# Mutating an antibody Fv against a Bacteroidales winged helix-turn-helix protein

Target sequence: MDFRTERIRYKYMRNVIYLFKIKKMIEKIGTNAGKVWTLLDEAGTQNVKDLKKSSKLTDKDLYAALGWLAREGKVALVEDGKELFVSLI

Starting Fv, heavy and light variable domains: VH: EVQLVESGGDLVKPGGSLKLSCAASGFKRKNNPMSWVRQTPDKRLEWVATIFSGGGSTYYPDTVKGRFTISRDNAKNTLYLQMSSLKSEDTAMYYCTRPDDAKKILFSGLAYWGQGTSVTVSS VL: NIMMTQSPSSLAVSAGEKVTMNCKSSQSLLQAQLGKNVLAWYQQKPGQSPKLLIYWASTRASGVPDRFTGSGSGTDFTLTISSVQTEDLAVYYCHQQRYPPTLTFGGGTKLEIK

Folding the sequences together gives this model.
């Protein structure tokens, strides 16, 4: 009886921790997307390397933010050779 | 009220150097990309250099890469083109140009052009 | 590298006539996320700087008369002047910005009024 109750409590706590981690990850991407949008609004069209420098984001976080903005229809992405350019639409 | 004014064009000998300036005024957005485009005596338009926002990345066609340097001073609202190792083929009217303030949208064309400054490279 | 080819190189028409000139690119200028072809047209009158007429292939810039119409998509584009005026004497250039940082201009079409 006691170990059954303990296992139910453990499963509940693990599920709460997992959902909290997912919520924080989604919030981080949304926050970074807002930051990236503001930088594009201030500076206009720029390549992703310059945007990375100004945002101080990792590659992973920057591309997640750009993916968020692209899904919202807020950015145009244009590739020319090895360069990727970003502008608001 | 918006204005682009180029200066510094001159007659120079091959191998010489020259620095062009473009004073920008009346623009709400100071961070838009800016470009130099030249018009050769046969009336062809040729891209020469682009500088992206805030003194960011610079780009050149192979015809001038290594010889020309674009720069900007955002505090003075001034664009520069430093030219060195000048050749007769660099003879042209040099225009400073940029996109419109009113649109944040990439690729809306070059809405503003100065009157140009003339560069002649001749012996 | 992207090539921009304009035709004809020159033409002459009488005032009031319809004029059509063409611009062809070696690659598609469609930007799918924007839903626009990234092609601009410029007018350069004698002794003047180029002036933006059309951007996104078919959008008139501010102050450009309705007689100027841009059309086409992909690689084939057309500038049409429905009723040419004497002040339309100019060289007309097409220009791509689809592939930054490169800016590529066509060779121009000189329009003369008989």
């Amino acid at each position: 009886m006691d170990f059954r109750t303990e296992r139910i409590r453990y499963k509940y706590m693990r599920n709460v921790i997992y959902l909290f981690k997912i919520k924080k990850m989604i919030e981080k991407i949304g926050t970074n997307a807002g930051k990236v949008w503001t930088l594009l609004d201030e500076a206009g069209t720029q390549n992703v390397k310059d945007l990375k420098k100004s945002s101080k984001l990792t590659d992973k976080d920057l591309y997640a933010a750009l993916g968020w903005l692209a899904r919202e229809g807020k950015v145009a992405l244009v590739e020319d050779g090895k360069e990727l350019f970003v502008s608001l639409i | 009220e918006v204005q682009l004014v180029e200066s510094g064009g001159d007659l120079v000998k091959p191998g010489g150097s020259l620095k062009l300036s473009c004073a920008a005024s009346g623009f709400k957005r100071k961070n838009n990309p800016m470009s130099w485009v030249r018009q050769t005596p046969d009336k062809r338009l040729e891209w020469v250099a682009t500088i992206f926002s805030g003194g960011g990345s610079t780009y050149y066609p192979d015809t001038v890469k290594g010889r020309f340097t674009i720069s900007r001073d955002n505090a003075k609202n001034t664009l520069y083109l430093q030219m060195s190792s000048l050749k007769s083929e660099d003879t042209a009217m040099y225009y400073c140009t940029r996109p419109d303030d009113a649109k944040k949208i990439l690729f809306s064309g070059l809405a503003y052009w100065g009157q140009g400054t003339s560069v002649t490279v001749s012996s | 590298n992207i090539m921009m080819t304009q035709s004809p190189s020159s033409l002459a028409v009488s005032a009031g006539e319809k004029v059509t000139m063409n611009c062809k690119s070696s690659q598609s200028l469609l930007q799918a996320q924007l839903g626009k072809n990234v092609l601009a047209w410029y007018q350069q009158k004698p002794g003047q700087s180029p002036k933006l007429l059309i951007y996104w292939a078919s959008t008139r810039a501010s102050g450009v008369p309705d007689r100027f119409t841009g059309s086409g998509s992909g690689t084939d584009f057309t500038l049409t002047i429905s009723s040419v005026q004497t002040e339309d004497l100019a060289v007309y250039y097409c220009h791509q910005q689809r592939y930054p940082p490169t800016l590529t201009f066509g060779g121009g079409t000189k329009l003369e009024i008989k």

The target is a winged helix-turn-helix domain-containing protein from Bacteroidales. The starting heavy chain covers its helix end at Asp41 to Ala43, the loop from Gly44 to Asn47, and Asp50 on the next helix. Both chains reach the strands running from Ala76 to Ser87.

Numbering is sequential along each chain. Antibody residues are labelled heavy or light, and unlabelled residues belong to the target. All structures and binding effects here are model predictions, so experiments could disagree.

## Round 1: heavy L106W

With heavy L106W, predicted binding appears unaffected. In CDR-H3, heavy Leu106 packs against Thr45 and Ser87. Tryptophan keeps the Thr45 contact and makes a backbone hydrogen bond to Ser87, while heavy Ile105 reaches Leu88. The extra bulk fits without an evident benefit, so the starting sequence remains the working design.

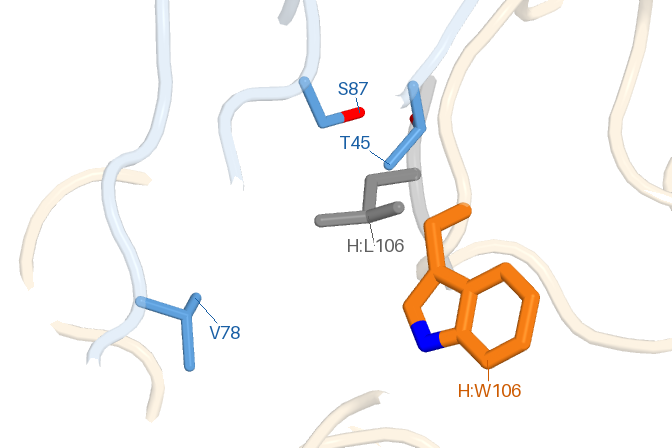
Heavy L106W near Thr45, Val78 and Ser87, with the old side chain gray, the new one orange and target residues blue. Dashes in these pictures mark polar contacts in a single prediction; the text follows the consensus of the predictions, so the two can differ.

## Round 2: heavy N32R + I105N

Predicted binding for heavy N32R + I105N seems stronger than for the working design. Heavy Asn32 in CDR-H1 has no stable contact, whereas arginine hydrogen-bonds to the Asp41 backbone and lies against Gly44. Heavy residue 105 only grazes the target either way, and heavy Phe107 gains contact with Ser87.

A long, positive side chain plausibly suits this acidic helix end, though the paired change prevents assigning credit. Both mutations are kept.

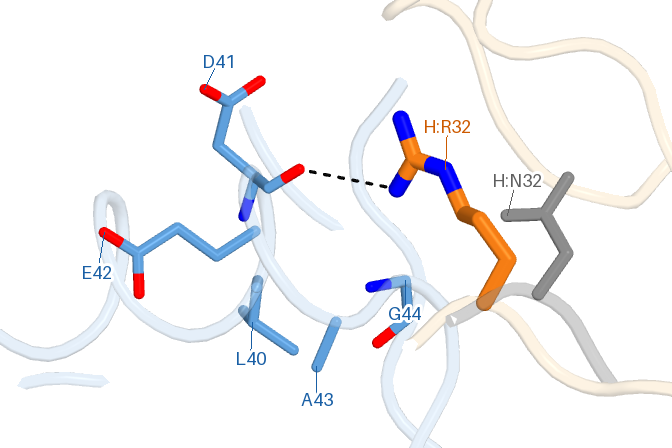
Heavy N32R beside the target stretch from Leu40 to Gly44.

## Round 3: heavy S57N + F107L

Modelled binding with heavy S57N + F107L worsens sharply. Heavy Ser57 in CDR-H2 had hydrogen-bonded to Asn47 and Asp50, and heavy Phe107 had rested on Ser87. The variant cannot be placed reliably, so its contacts are unknown. Asparagine may be too long for serine's bonding geometry, but that is a guess. Both are dropped.

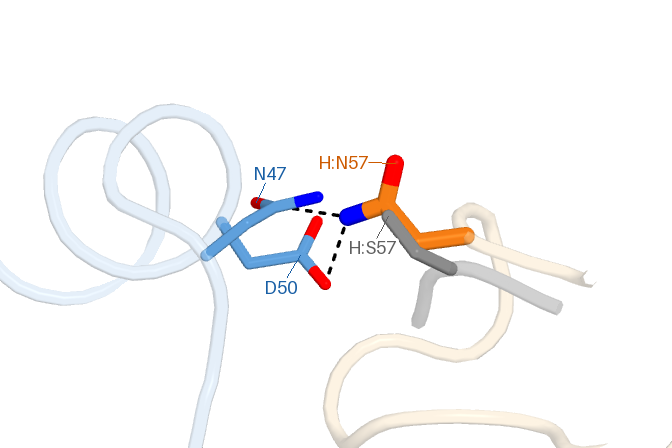
Heavy S57N with Asn47 and Asp50.

## Round 4: heavy G56E + S57M

The model reports impaired binding for heavy G56E + S57M. Heavy Gly56 only brushes Asp50, and glutamate puts a negative charge beside it. Heavy Met57 lies against Asn47 and Asp50 without serine's hydrogen bonds, and heavy Asn31 loses Ala43. Repulsion and lost bonding could both contribute, and neither mutation is kept.

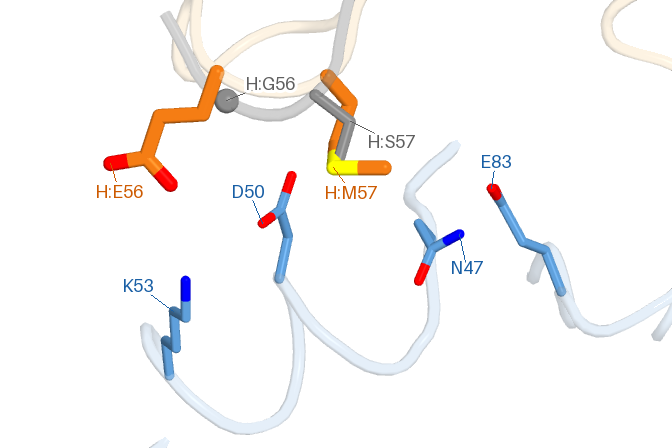
Heavy G56E + S57M among Asn47, Asp50, Lys53 and Glu83.

## Round 5: heavy R29Y + F107S

The heavy R29Y + F107S variant is predicted to perform on par with the working design. Tyrosine trades heavy Arg29's salt bridge with Asp41 for packing on Glu42, and heavy Ser107 lets go of Ser87. New contacts may compensate: heavy Arg32 with Ala43, heavy Lys104 with Asp41, and heavy Asn105 with Ser87. The working design stands.

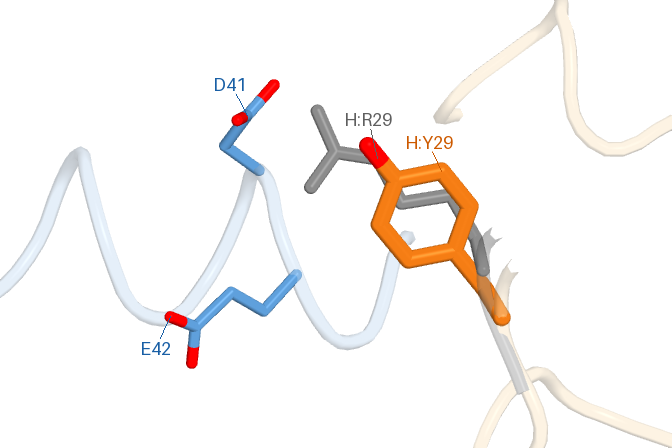
Heavy R29Y next to Asp41 and Glu42.

## Round 6: heavy F107N

In the presence of heavy F107N, computed binding looks unchanged. Phenylalanine packs on Ser87, while asparagine merely skims it and Thr45. Heavy Arg32 picks up Ala43, and light Gln31 picks up Ala76. The ring seems dispensable, but removing it offers no advantage, so it stays.

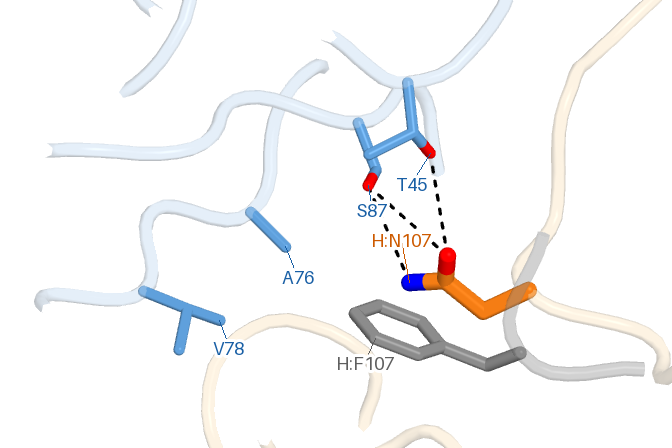
Heavy F107N with Thr45, Ala76, Val78 and Ser87.

## Round 7: heavy S53G

Predicted binding strength for heavy S53G is higher than for the working design. Heavy Ser53 in CDR-H2 presses on Ala43 and Gln46, whereas glycine sits lightly near these, Thr45 and Asp50. Heavy Arg32 shifts from Gly44 to Ala43, which heavy Asn31 releases.

The contacts alone don't explain the gain. Removing the side chain may relieve crowding or let the backbone settle against the target loop. Glycine is carried forward.

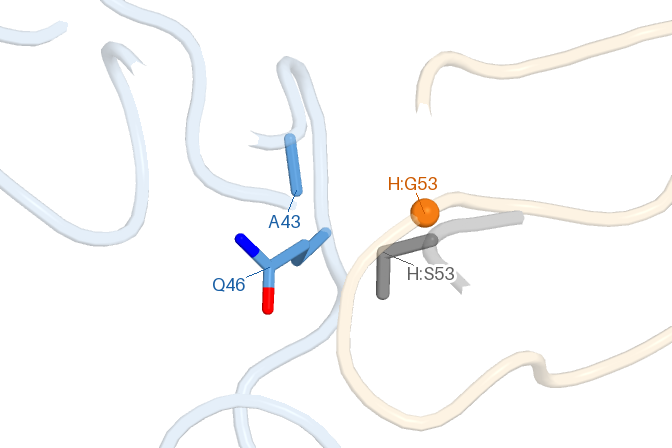
Heavy S53G beside Ala43 and Gln46.

## Round 8: heavy R29D + F52M

Binding with heavy R29D + F52M is predicted to fall steeply. Aspartate removes heavy Arg29's salt bridge and hovers near the acidic Asp41 and Glu42. Heavy Met52 keeps phenylalanine's contact with Phe85 but loses Thr45. Since the bridge was lost without penalty in round 5, charge reversal or the weaker packing looks more suspect. Both are discarded.

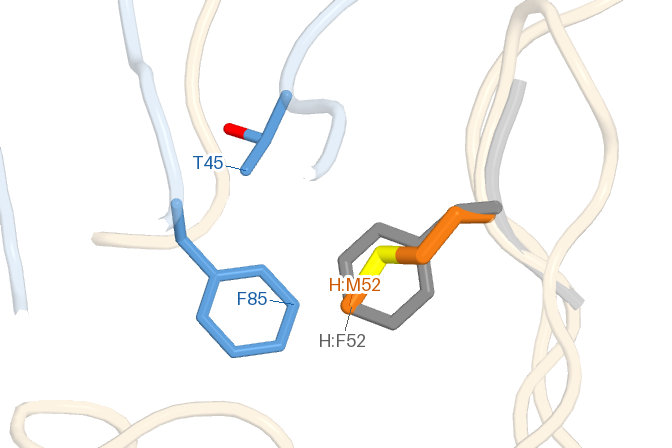
Heavy F52M with Thr45 and Phe85.

## Round 9: light P101L

For light P101L, the model gives improved binding. Both residues at this CDR-L3 position pack on Asp80 and Phe85, but leucine adds a backbone hydrogen bond to Asp80. Proline has no amide hydrogen to donate, which offers a likely explanation.

Light Tyr99 and light Pro100 also close on Asp80. Heavy Arg29 gains a bond to the Asp41 backbone, while heavy Arg32 loses one to Glu42 and heavy Phe107 leaves Ala76. Leucine joins the working design.

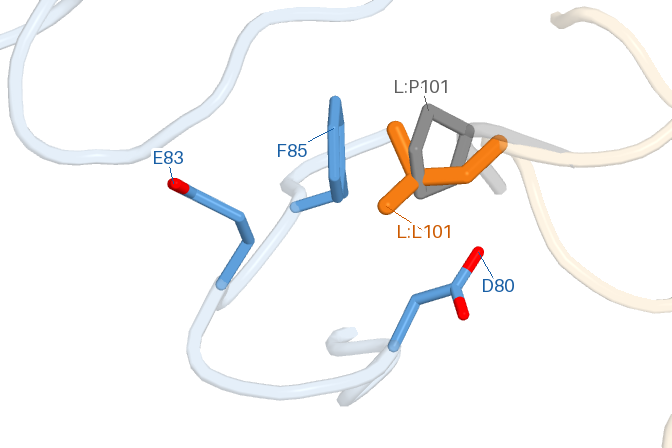
Light P101L with Asp80, Glu83 and Phe85.

## Round 10: heavy G53Y

Heavy G53Y is predicted to perform far worse than the working design. Tyrosine packs on Ala43, where glycine made only light contact, and heavy Arg29 loses its hold on Asp41 and Glu42. New contacts from heavy Lys103 and heavy Phe107 don't make up for it. As in round 7, space here appears tight, so glycine stays.

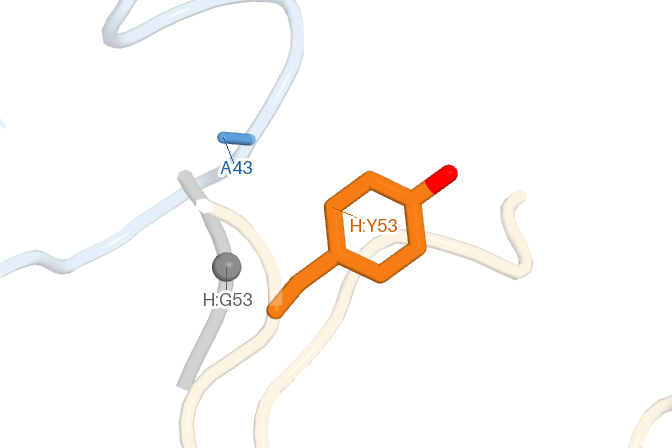
Heavy G53Y against Ala43.

## Round 11: heavy R32I + S57Y + Y59Q

With heavy R32I + S57Y + Y59Q, modelled binding appears diminished. Heavy Ile32 keeps Ala43 but cannot make arginine's bond to the Asp41 backbone. Heavy Tyr57 exchanges serine's hydrogen bonds for packing on Asn47, Glu83 and Phe85. Heavy Gln59 loses tyrosine's bond to Asn47 and its contacts with Glu83 and Phe85.

Added packing, including heavy Pro33 on Gly44 and Thr45, apparently cannot replace those bonds. The set is dropped, with no single culprit identified.

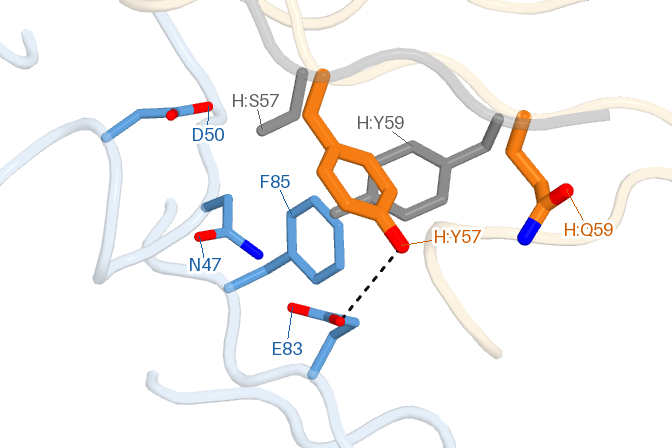
Heavy S57Y + Y59Q facing Asn47, Asp50, Glu83 and Phe85.

## Round 12: light L34M + Y99E

Computed binding for light L34M + Y99E seems weaker than for the working design. In CDR-L1, light Met34 touches Ile89 just as leucine did. Light Glu99 loses tyrosine's contact with Val78 and brings a like charge to Asp80, making it the likelier cause. Heavy Leu106 gains a backbone bond to Thr45, but the pair is not kept.

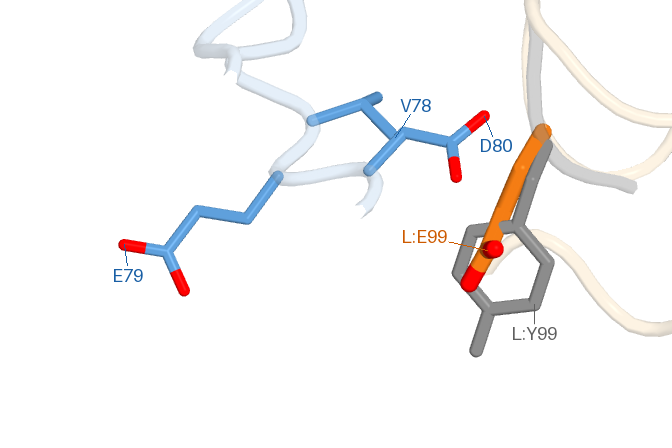
Light Y99E near Val78, Glu79 and Asp80.

## Round 13: heavy K104R

Predicted binding with heavy K104R holds. Arginine keeps lysine's packing on Leu88 and adds a salt bridge to Asp41, while heavy Arg32 regains its bond to the Glu42 backbone. Heavy Arg29 already pairs with Asp41, so another partner may add little. Lysine remains.

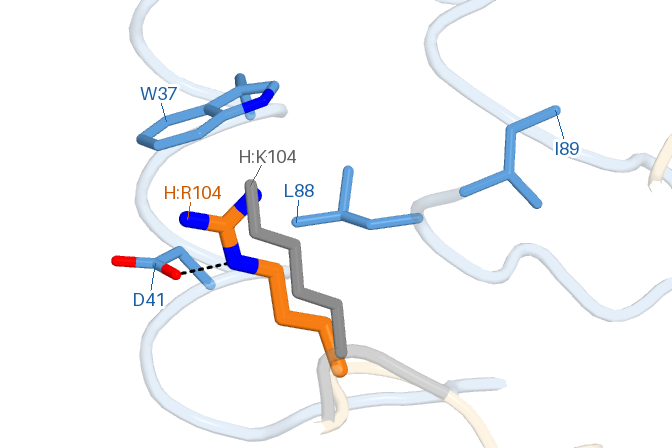
Heavy K104R among Trp37, Asp41, Leu88 and Ile89.

## Round 14: heavy G53M + G55Y

The model returns severely impaired binding for heavy G53M + G55Y. Both glycines only grazed the target. Heavy Met53 now packs on Ala43, and heavy Tyr55 on Asp50, Lys53 and Ser54. Heavy Arg32 loses Ala43 and heavy Arg29 loses Glu42. This fits crowding at heavy position 53, though the tyrosine may share the blame. Both are rejected.

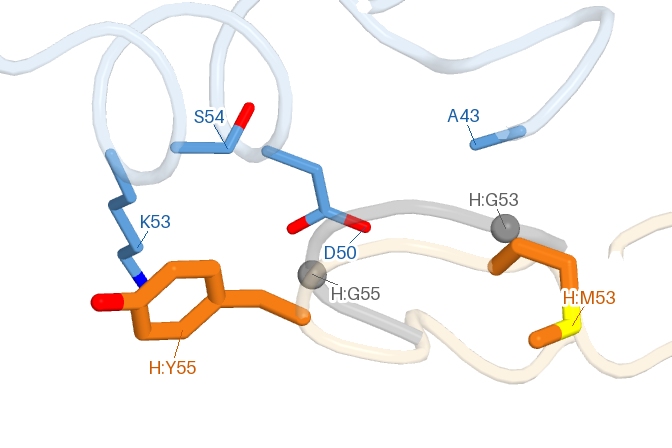
Heavy G53M + G55Y with Ala43, Asp50, Lys53 and Ser54.

## Round 15: heavy F107S

Heavy F107S is expected to bind about as well as the working design. Phenylalanine now only skims Val78 and Ser87, and serine has no lasting contact, so there seems little to lose. The mutation is not adopted.

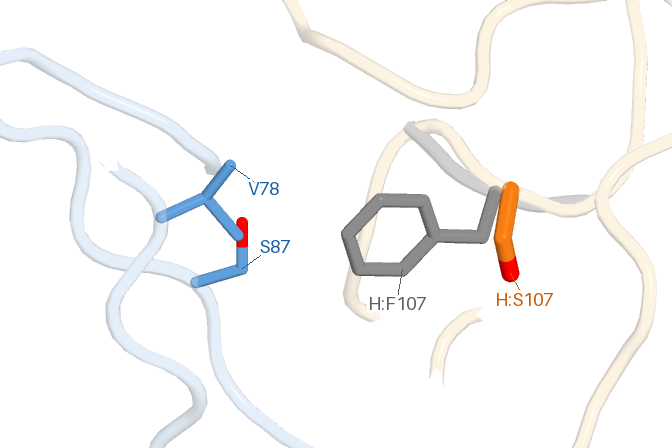
Heavy F107S near Val78 and Ser87.

## Round 16: heavy F52L + G55V + light Y99W

With heavy F52L + G55V + light Y99W, predicted binding appears enhanced. Heavy Leu52 packs on Gln46 and Asn47, where phenylalanine used Thr45 and Phe85. Heavy Val55 turns a glancing contact into packing on Asp50 and Lys53. Light Trp99 keeps Asp80 but leaves Val78.

Heavy Gly53 gains a backbone bond to Gln46, heavy Arg32 bonds to the Glu42 backbone, and heavy Lys104 forms a salt bridge with Asp41. Heavy Arg29 and heavy Asn105 each give up a hydrogen bond. CDR-H2 may be seating more snugly, although no mutation is isolated. All are kept.

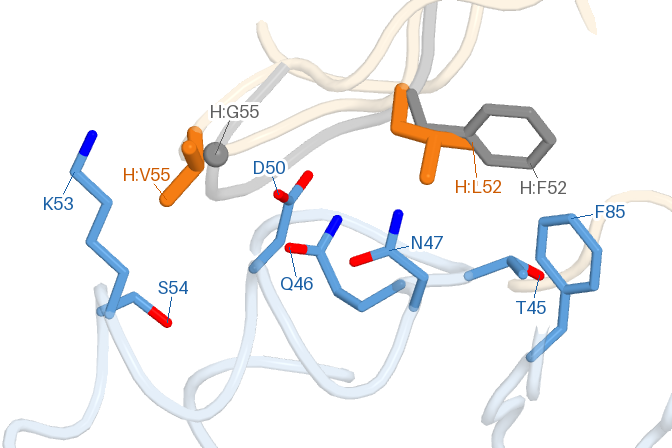
Heavy F52L + G55V with Thr45, Gln46, Asn47, Asp50, Lys53, Ser54 and Phe85.

## The resulting design

The best design overall carries heavy N32R + F52L + S53G + G55V + I105N and light Y99W + P101L. It is predicted to bind far better than the start, with a confidently modelled interface.

Final sequence: VH: EVQLVESGGDLVKPGGSLKLSCAASGFKRKNRPMSWVRQTPDKRLEWVATILGGVGSTYYPDTVKGRFTISRDNAKNTLYLQMSSLKSEDTAMYYCTRPDDAKKNLFSGLAYWGQGTSVTVSS VL: NIMMTQSPSSLAVSAGEKVTMNCKSSQSLLQAQLGKNVLAWYQQKPGQSPKLLIYWASTRASGVPDRFTGSGSGTDFTLTISSVQTEDLAVYYCHQQRWPLTLTFGGGTKLEIK

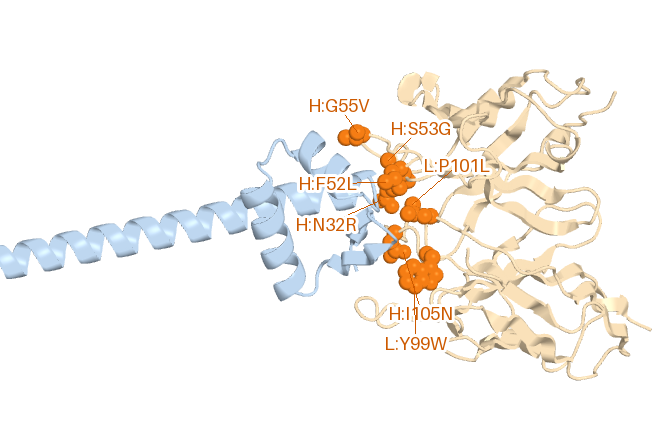
The final complex, with the target pale blue, the binder pale orange and side chains that differ from the start as orange spheres.

## What this target wants

Around Asp41 and Glu42, the predictions favor long, positive hydrogen-bond donors: heavy Arg29, heavy Arg32 and heavy Lys104. An individual salt bridge there can be expendable.

Along Gln46 to Lys53, they favor a compact CDR-H2. Glycine at heavy 53 has the most direct support, while heavy Leu52 and heavy Val55 succeed as part of a set. Keep heavy Ser57 bonded to Asn47 and Asp50, with heavy Tyr59 reaching Asn47, Glu83 and Phe85. Every variant replacing that serine scores worse, though always alongside other mutations.

At Asp80 and Phe85, they favor hydrophobic packing from light 99 to 101, with an available backbone amide at light 101. Heavy 106 accepts leucine or tryptophan, and heavy 107 tolerates small polar residues.

The modelled results argue against bulk at heavy 53, trading hydrogen bonds for packing at heavy 57, and placing acidic side chains near Asp41, Asp50 or Asp80.